User: How does a small protein grip a surface where charged side chains, which are costly to strip of water, lie among patches of hydrocarbon? My target is an agmatinase from the TACK group of archaea, and I have a 67-residue minibinder.

Target: MKAIEFHLSRSSMLFGGFEANLKEAEFVVFGVPFDATSSYRPGSRFAPSTIRNAALNIETFSLRTKLDASELKIHDAGDLTNTTSVSSTIRGITEVVREILSLGKVPVVLGGEHTLTFGAVEAIEGNRGVIIFDAHLDLRDQYPIGIKWSHATVTRRIVESIGSRNVVCVGTRAFCKEEYEYANENKLIYITSHEVVEEGARKTGSKLNRIIDELGLEKIWLSIDLDVLDPSAAPGVANPEPEGLTVKQLLDIISEVVSIKVVGFDIVEAAPGYDRGITAIQAAKIALETCCLIHKARLSTS

Starting binder: SVETARLTKLEIKILKSAVKGPDSTPEQKELARRMLAATPEEAAEIRQNYPGYNRIMDELFELGLNQ

Predicted structure:
Amino acid sequence: MKAIEFHLSRSSMLFGGFEANLKEAEFVVFGVPFDATSSYRPGSRFAPSTIRNAALNIETFSLRTKLDASELKIHDAGDLTNTTSVSSTIRGITEVVREILSLGKVPVVLGGEHTLTFGAVEAIEGNRGVIIFDAHLDLRDQYPIGIKWSHATVTRRIVESIGSRNVVCVGTRAFCKEEYEYANENKLIYITSHEVVEEGARKTGSKLNRIIDELGLEKIWLSIDLDVLDPSAAPGVANPEPEGLTVKQLLDIISEVVSIKVVGFDIVEAAPGYDRGITAIQAAKIALETCCLIHKARLSTS
Amino acid sequence: SVETARLTKLEIKILKSAVKGPDSTPEQKELARRMLAATPEEAAEIRQNYPGYNRIMDELFELGLNQ
Repeated sequence: MKAIEFHLSRSSMLFGGFEANLKEAEFVVFGVPFDATSSYRPGSRFAPSTIRNAALNIETFSLRTKLDASELKIHDAGDLTNTTSVSSTIRGITEVVREILSLGKVPVVLGGEHTLTFGAVEAIEGNRGVIIFDAHLDLRDQYPIGIKWSHATVTRRIVESIGSRNVVCVGTRAFCKEEYEYANENKLIYITSHEVVEEGARKTGSKLNRIIDELGLEKIWLSIDLDVLDPSAAPGVANPEPEGLTVKQLLDIISEVVSIKVVGFDIVEAAPGYDRGITAIQAAKIALETCCLIHKARLSTS
Repeated sequence: SVETARLTKLEIKILKSAVKGPDSTPEQKELARRMLAATPEEAAEIRQNYPGYNRIMDELFELGLNQ
């Protein structure tokens, strides 16, 4: 447990109040209090603590699964301590996620800026893929100009690392012409929020499962950018985009695609200073439901 | 497990660049060579016990991502 011990510092507030120790845990939660724009109006760096608090104040019983998250073995390993740069953040995440996966456990990452997802994906070995729930493609080569590592470039860096055939974007509705052209030229699969709304969550989930099978993906990371949700459901994000998903649509899609192949997930881009905590409640609920779904899938295959 | 010992694609890129790079110190080059030559078991040992592993790797990542 050297990477966890070295890179993480325990929080006095535990996610959901869950008290499983690391040895017994199925799920290992850690926070990444990082945003690249540490300006005078800080954003997602405060999301891990706010989501932890929100999880204390919602019910843990999952109607979808009939499981209670309080009965799962969830360990809160604290927060990444060295978030002073993108490079230290990416390395720290990769080291921690690699160690959690090596223990046969499920990493649950509370971000932070979407950039962190690259570090998590790098830690996965084998025939791997990522499903990114996001209003944006994040396929810019640089954003701002001169910066190759940011929230707006993270999908581009992931595609360069693992190949476009291993990346699927869902809930997409905002991108520039350059990103559109890059996606088409590289055959990146994205399902727009308009398609999700028109066809429904069940058909979207079925489509994703066919894509997963056709691509031969064996280990899947779920990246959940809260801006995939409509601003009416999740206003506390830096880059809100109208015509988004409901939380029910998002969770129904996640319910369809979670299988034993899902090795971990992150929840990113909550910006608590931008609302009065409703987005943090959505993040906490999504995290608990996703843990229940993963647990149920692991029981069904054992 | 063996999977925790393997280098990522980014790590390999950074370490190879460090071995050849004019901006890398002798200390940084030595760790990079050791990691690139390591078996999974040896890499795990280095991560656990090599003096200054985390500091040196932080430095290498900073150099590599800024290029």

Reply: It has to cover the nonpolar patches while finding partners for any polar groups it buries. All structures and effects here come from a computer model's assessment of the interface, not from measurement.

User: Binder Glu3 forms a salt bridge with target Lys219, Arg6 rests against target Glu125, and Tyr53 hydrogen-bonds to target Glu95. Could E3R+R6K+Y53R boost affinity?

Reply: No, predicted binding falls sharply, and the binder cannot be placed reliably. Reversing the charge beside target Lys219 may contribute, but the mutations cannot be separated. The starting binder remains the working design.

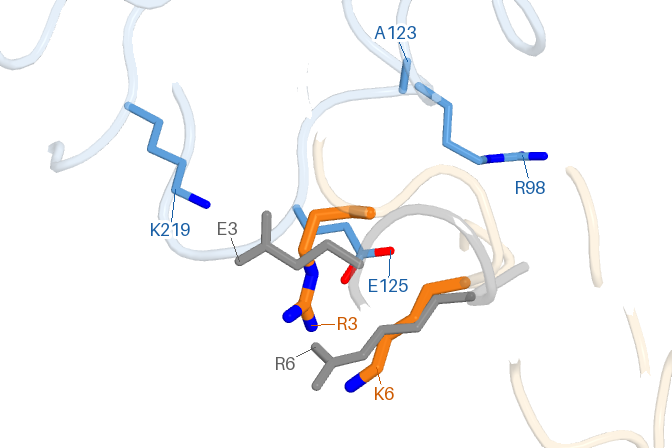
R6K and E3R are overlaid on the earlier pose, with old side chains gray, new ones orange, and target Arg98, Glu125 and Lys219 blue. Throughout, dashed lines are the polar contacts of just the one model drawn; the description keeps to bonds found in a majority of the models.

User: Binder Phe61, in helix 4, lies against target Arg91. Is binding lower or higher after F61W?

Reply: Lower, by prediction. Tryptophan also reaches target Ile90, but binder Thr8, Lys9 and Arg47 lose contacts with target Glu122, Ser161 and Arg98. The larger ring may shift how the binder sits.

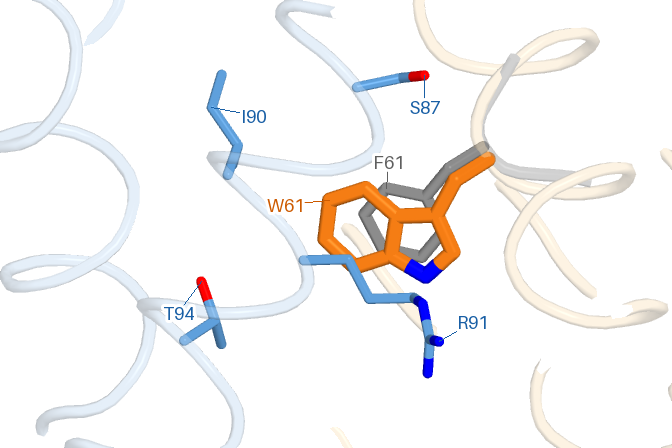
F61W is shown with target Ser87, Ile90, Arg91 and Thr94.

User: Binder Gln48 touches target Lys2, Phe61 touches target Arg91, and Glu62 hydrogen-bonds to target Ser85 and Ser87. How does Q48H+F61L+E62D affect the bound state?

Reply: It is predicted to be greatly destabilised, with no dependable arrangement. The shorter aspartate might miss the serines, though any of the three could be responsible.

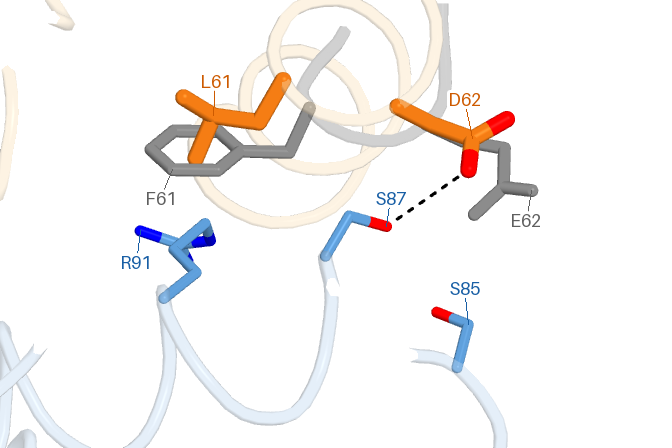
E62D and F61L appear beside target Ser85, Ser87 and Arg91.

User: Binder Lys9 hydrogen-bonds to the backbone of target Ser161, while binder Glu3 and Phe61 meet target Lys219 and Arg91. Is the binder worse after E3Q+K9E+F61M?

Reply: No, it is expected to bind about the same. Gln3 touches target Leu101 and hydrogen-bonds to the target backbone at Ala123 and Glu125, Glu9 pairs with target Arg128, and Met61 still covers target Arg91. New contacts may simply offset lost ones, and the mutations are not kept.

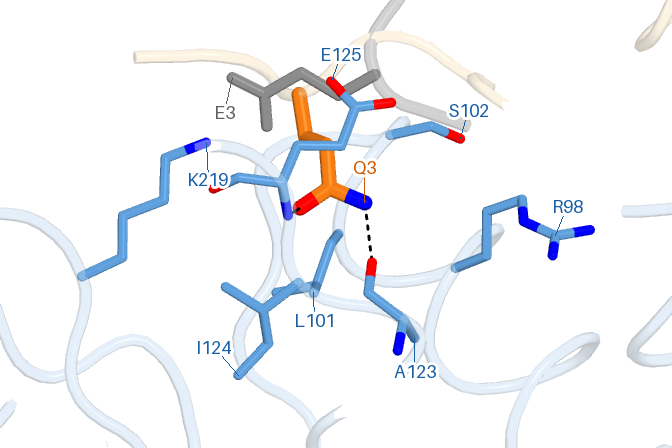
E3Q is shown near target Leu101, Ala123, Glu125 and Lys219, with the old binder overlaid on the new pose.

User: Binder Ala5, in the opening loop, has no lasting target contact. Could A5F strengthen binding?

Reply: Yes, predicted binding improves, and A5F enters the working design. The ring settles against target Arg98, plausibly because arginine's flat, charged end suits an aromatic face. That seems to outweigh the lost contacts, including binder Tyr53's hydrogen bond to target Glu95.

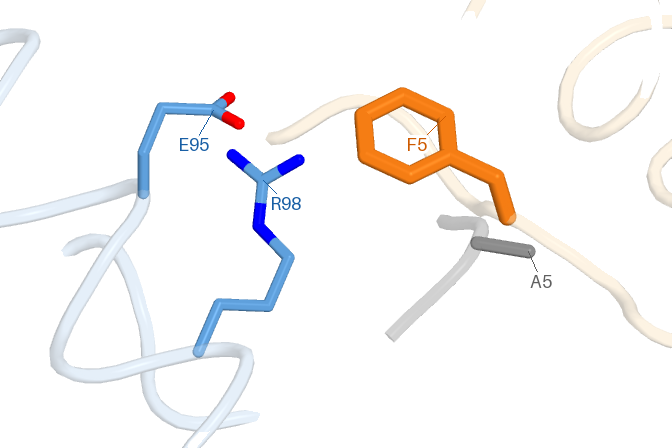
A5F appears with target Glu95 and Arg98.

User: Binder Glu11, in helix 1, pairs with target Arg98 but sits near the like charge of target Glu95. Is binding lower or higher after E11D?

Reply: Neither; the prediction is essentially level, so Glu11 stays. Aspartate makes no persistent contact, and losing an attraction and a repulsion together may cancel out.

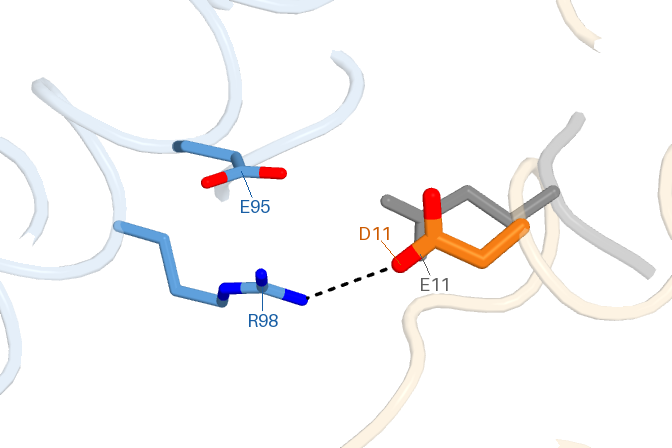
E11D is shown beside target Glu95 and Arg98.

User: Binder Leu65, in helix 4, nestles against target Ser87, Ile90 and Trp149, with a backbone hydrogen bond to that tryptophan. What does L65Q do to the bound state?

Reply: The modelled complex is severely destabilised, and its geometry becomes uncertain. A polar amide probably makes a poor cover for this largely hydrophobic patch.

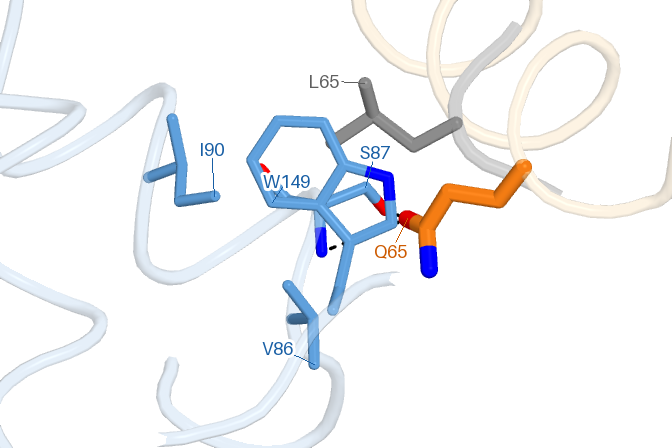
L65Q appears among target Val86, Ser87, Ile90 and Trp149.

User: Binder Met57, also in helix 4, leans on target Arg91. Does M57F make a worse binder?

Reply: Yes, its computed binding is weaker. Phenylalanine still touches target Arg91, but binder Glu62 loses its hydrogen bonds to target Ser85 and Ser87. A rigid ring may fit less easily than flexible methionine.

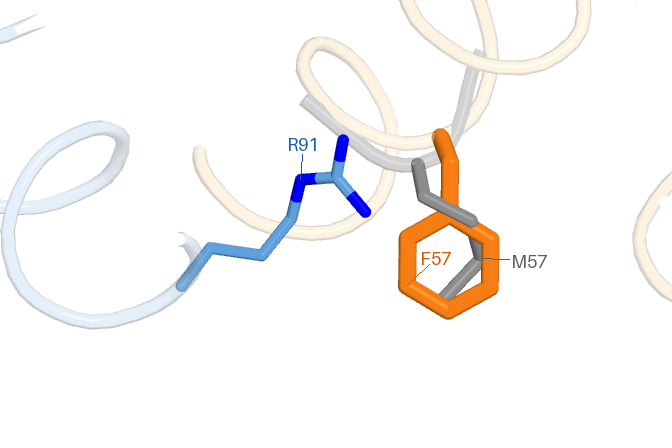
M57F is shown against target Arg91.

User: Returning to binder Glu11, salt-bridged to target Arg98, could E11Y raise affinity?

Reply: No, predicted affinity drops steeply. Tyrosine hydrogen-bonds to target Glu95 and gives up the salt bridge. Since aspartate loses that bridge harmlessly, the ring's bulk is the likelier problem.

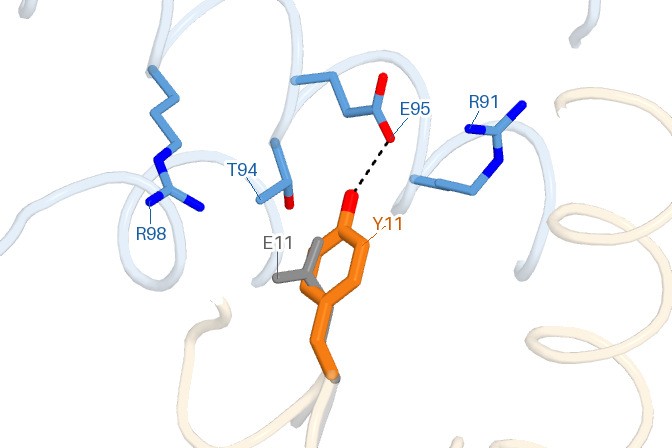
E11Y appears with target Arg91, Thr94, Glu95 and Arg98.

User: Is binding lower or higher when F61V replaces the binder's ring on target Arg91?

Reply: Neither; it is computed to be much the same, and Phe61 stays. Valine still touches target Arg91, suggesting that this contact does not require an aromatic ring.

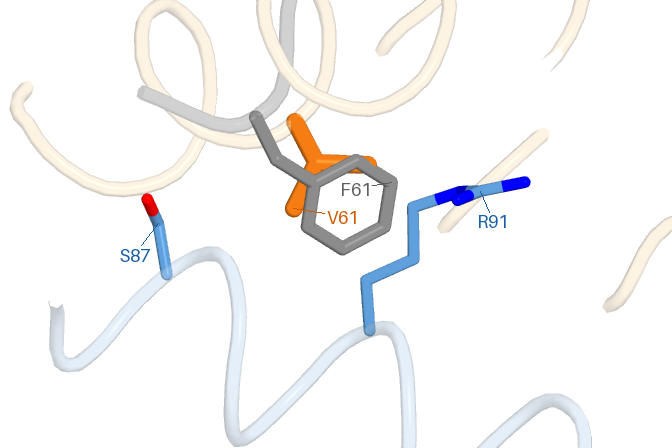
F61V is shown with target Ser87 and Arg91.

User: How would you characterise the impact of L65K, which replaces the binder's leucine against target Ser87, Ile90 and Trp149?

Reply: The predicted bound state is strongly destabilised, with no trustworthy placement. As with glutamine, the likely cause is a polar group where the target offers hydrocarbon.

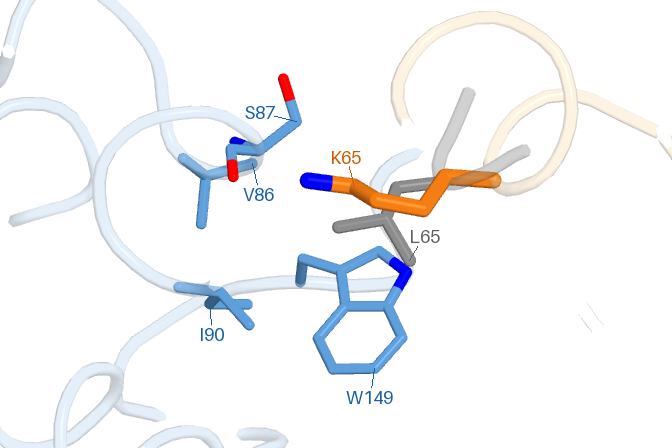
L65K is overlaid on the earlier pose beside target Val86, Ser87, Ile90 and Trp149.

User: Binder Thr8 grazes target Thr94, Arg98 and Glu122. Binder Tyr53 only brushes target Arg91, on which Phe61 rests. Is the binder worse after T8Y+Y53R+F61W?

Reply: Yes, far worse in the prediction, which settles on no clear binding mode. Crowding by Tyr8 or repulsion between binder Arg53 and target Arg91 is possible, but neither is isolated.

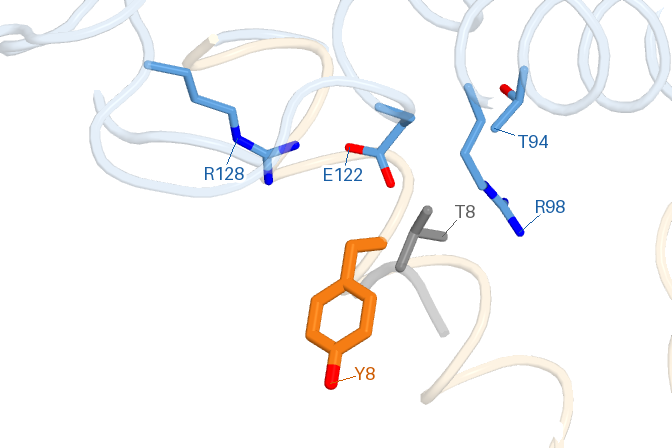
T8Y is overlaid on the earlier pose near target Thr94, Arg98, Glu122 and Arg128.

User: Binder Asn54, in helix 4, touches target Phe6 and hydrogen-bonds to target Arg91. Could N54A tighten binding?

Reply: No, a large loss is predicted. Alanine still touches target Phe6, and its backbone hydrogen-bonds to target Arg91, but that apparently cannot replace the side-chain amide's bond.

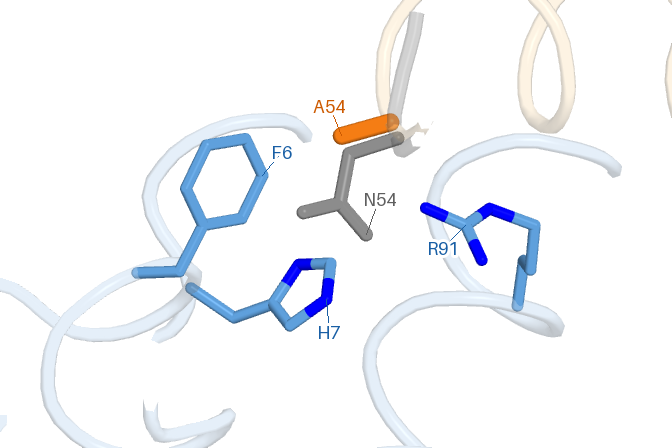
N54A appears with target Phe6, His7 and Arg91.

User: Binder Phe61 still lies on target Arg91 in the working design. Is binding lower or higher after F61W here?

Reply: Higher, by prediction, so Trp61 is kept. It spans target Ile90, Arg91 and Thr94, and binder Asn54 gains a backbone hydrogen bond to target Arg91. This candidate differs from the earlier, weaker F61W candidate only by A5F, so Phe5 may help the binder accommodate the broader ring, though the contacts do not show how.

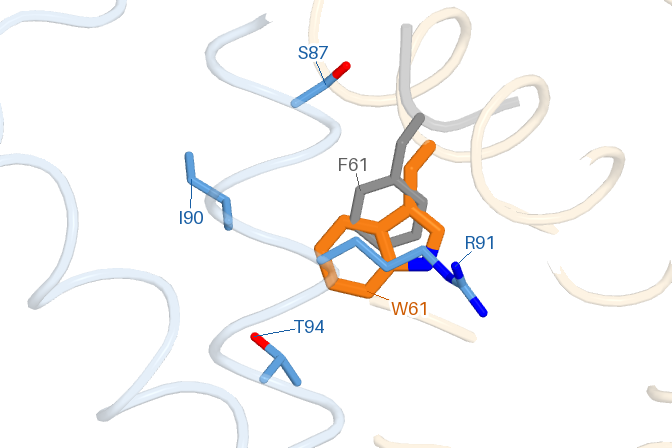
F61W is shown beside target Ser87, Ile90, Arg91 and Thr94.

User: Binder Val2 has no regular partner, Arg6 skims target Arg98 and Glu125, and Leu65 covers target Ser87, Ile90 and Trp149. How does V2P+R6E+L65F affect the bound state?

Reply: It is heavily destabilised in the model, leaving no reliable contacts to read. Proline restricts the backbone, glutamate reverses a charge and phenylalanine adds bulk; this candidate cannot tell us which matters.

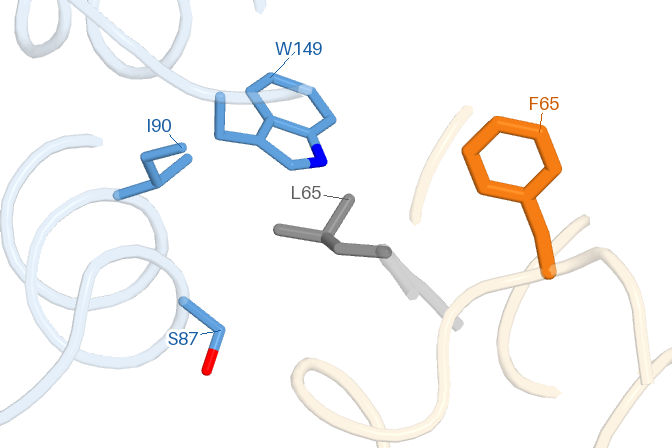
L65F is overlaid on the earlier pose with target Ser87, Ile90 and Trp149.

User: In helix 4, binder Arg55 and Leu60 lack stable target contacts, while Leu65 occupies that same patch. Is the binder worse after R55E+L60I+L65F?

Reply: No, it is predicted to bind better, and all three are kept. Phe65 touches target Val86 as well as Ser87, Ile90 and Trp149, though the backbone hydrogen bond goes. Glu55 meets target Phe6, and Ile60 has no consistent partner. Wider hydrophobic coverage may help, but no mutation earns the credit alone. Phe65 is tolerated here, which casts suspicion on V2P or R6E in the previous candidate.

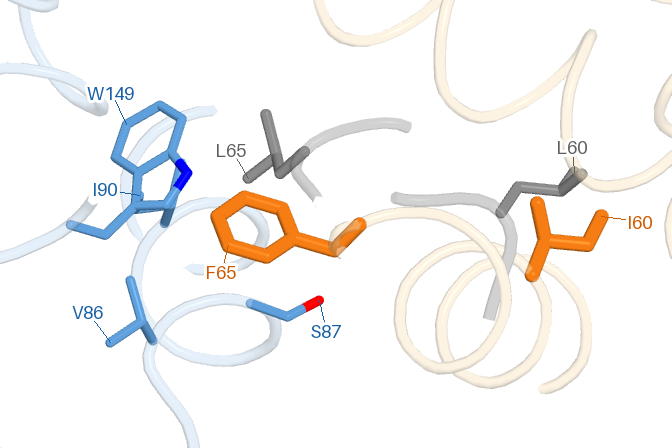
L65F and L60I appear with target Val86, Ser87, Ile90 and Trp149.

User: Which design comes out best overall?

Reply: The one carrying A5F+R55E+L60I+F61W+L65F. Its predicted binding is far better than the starting binder's, and its interface is modelled with confidence.

Final binder: SVETFRLTKLEIKILKSAVKGPDSTPEQKELARRMLAATPEEAAEIRQNYPGYNEIMDEIWELGFNQ

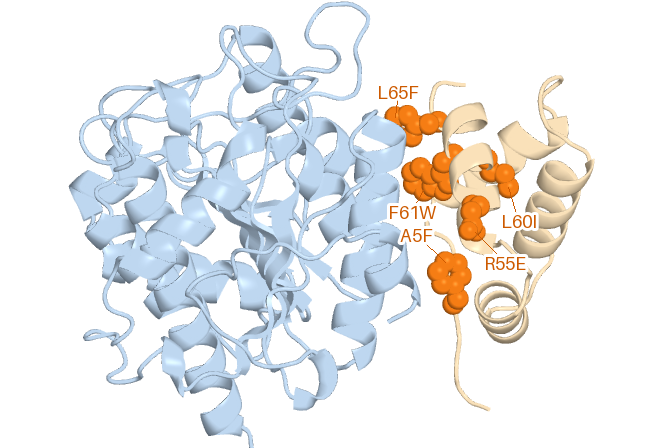
The whole final complex shows the target in pale blue and the binder in pale orange, with side chains changed from the start as orange spheres.

User: What does this target want from a binder?

Reply: The predictions favor a helix that surrounds target Arg91 with an amide at binder position 54, flexible methionine at 57, a carboxylate at 58 and a hydrophobic side chain at 61. Valine suffices at 61, while tryptophan helps with Phe5 present and hurts without it. They also favor leucine or phenylalanine at 65, over target Ile90 and Trp149, and an aromatic ring at 5, against target Arg98.

Binder Thr8, Lys9, Leu10 and Glu62 add contacts to target Glu122, Ser161, Phe118 and Ser85 respectively, although these positions, like 58, are never varied alone. The predictions argue against polar or charged side chains at 65, removing the amide at 54, and bulky rings at 11 or 57.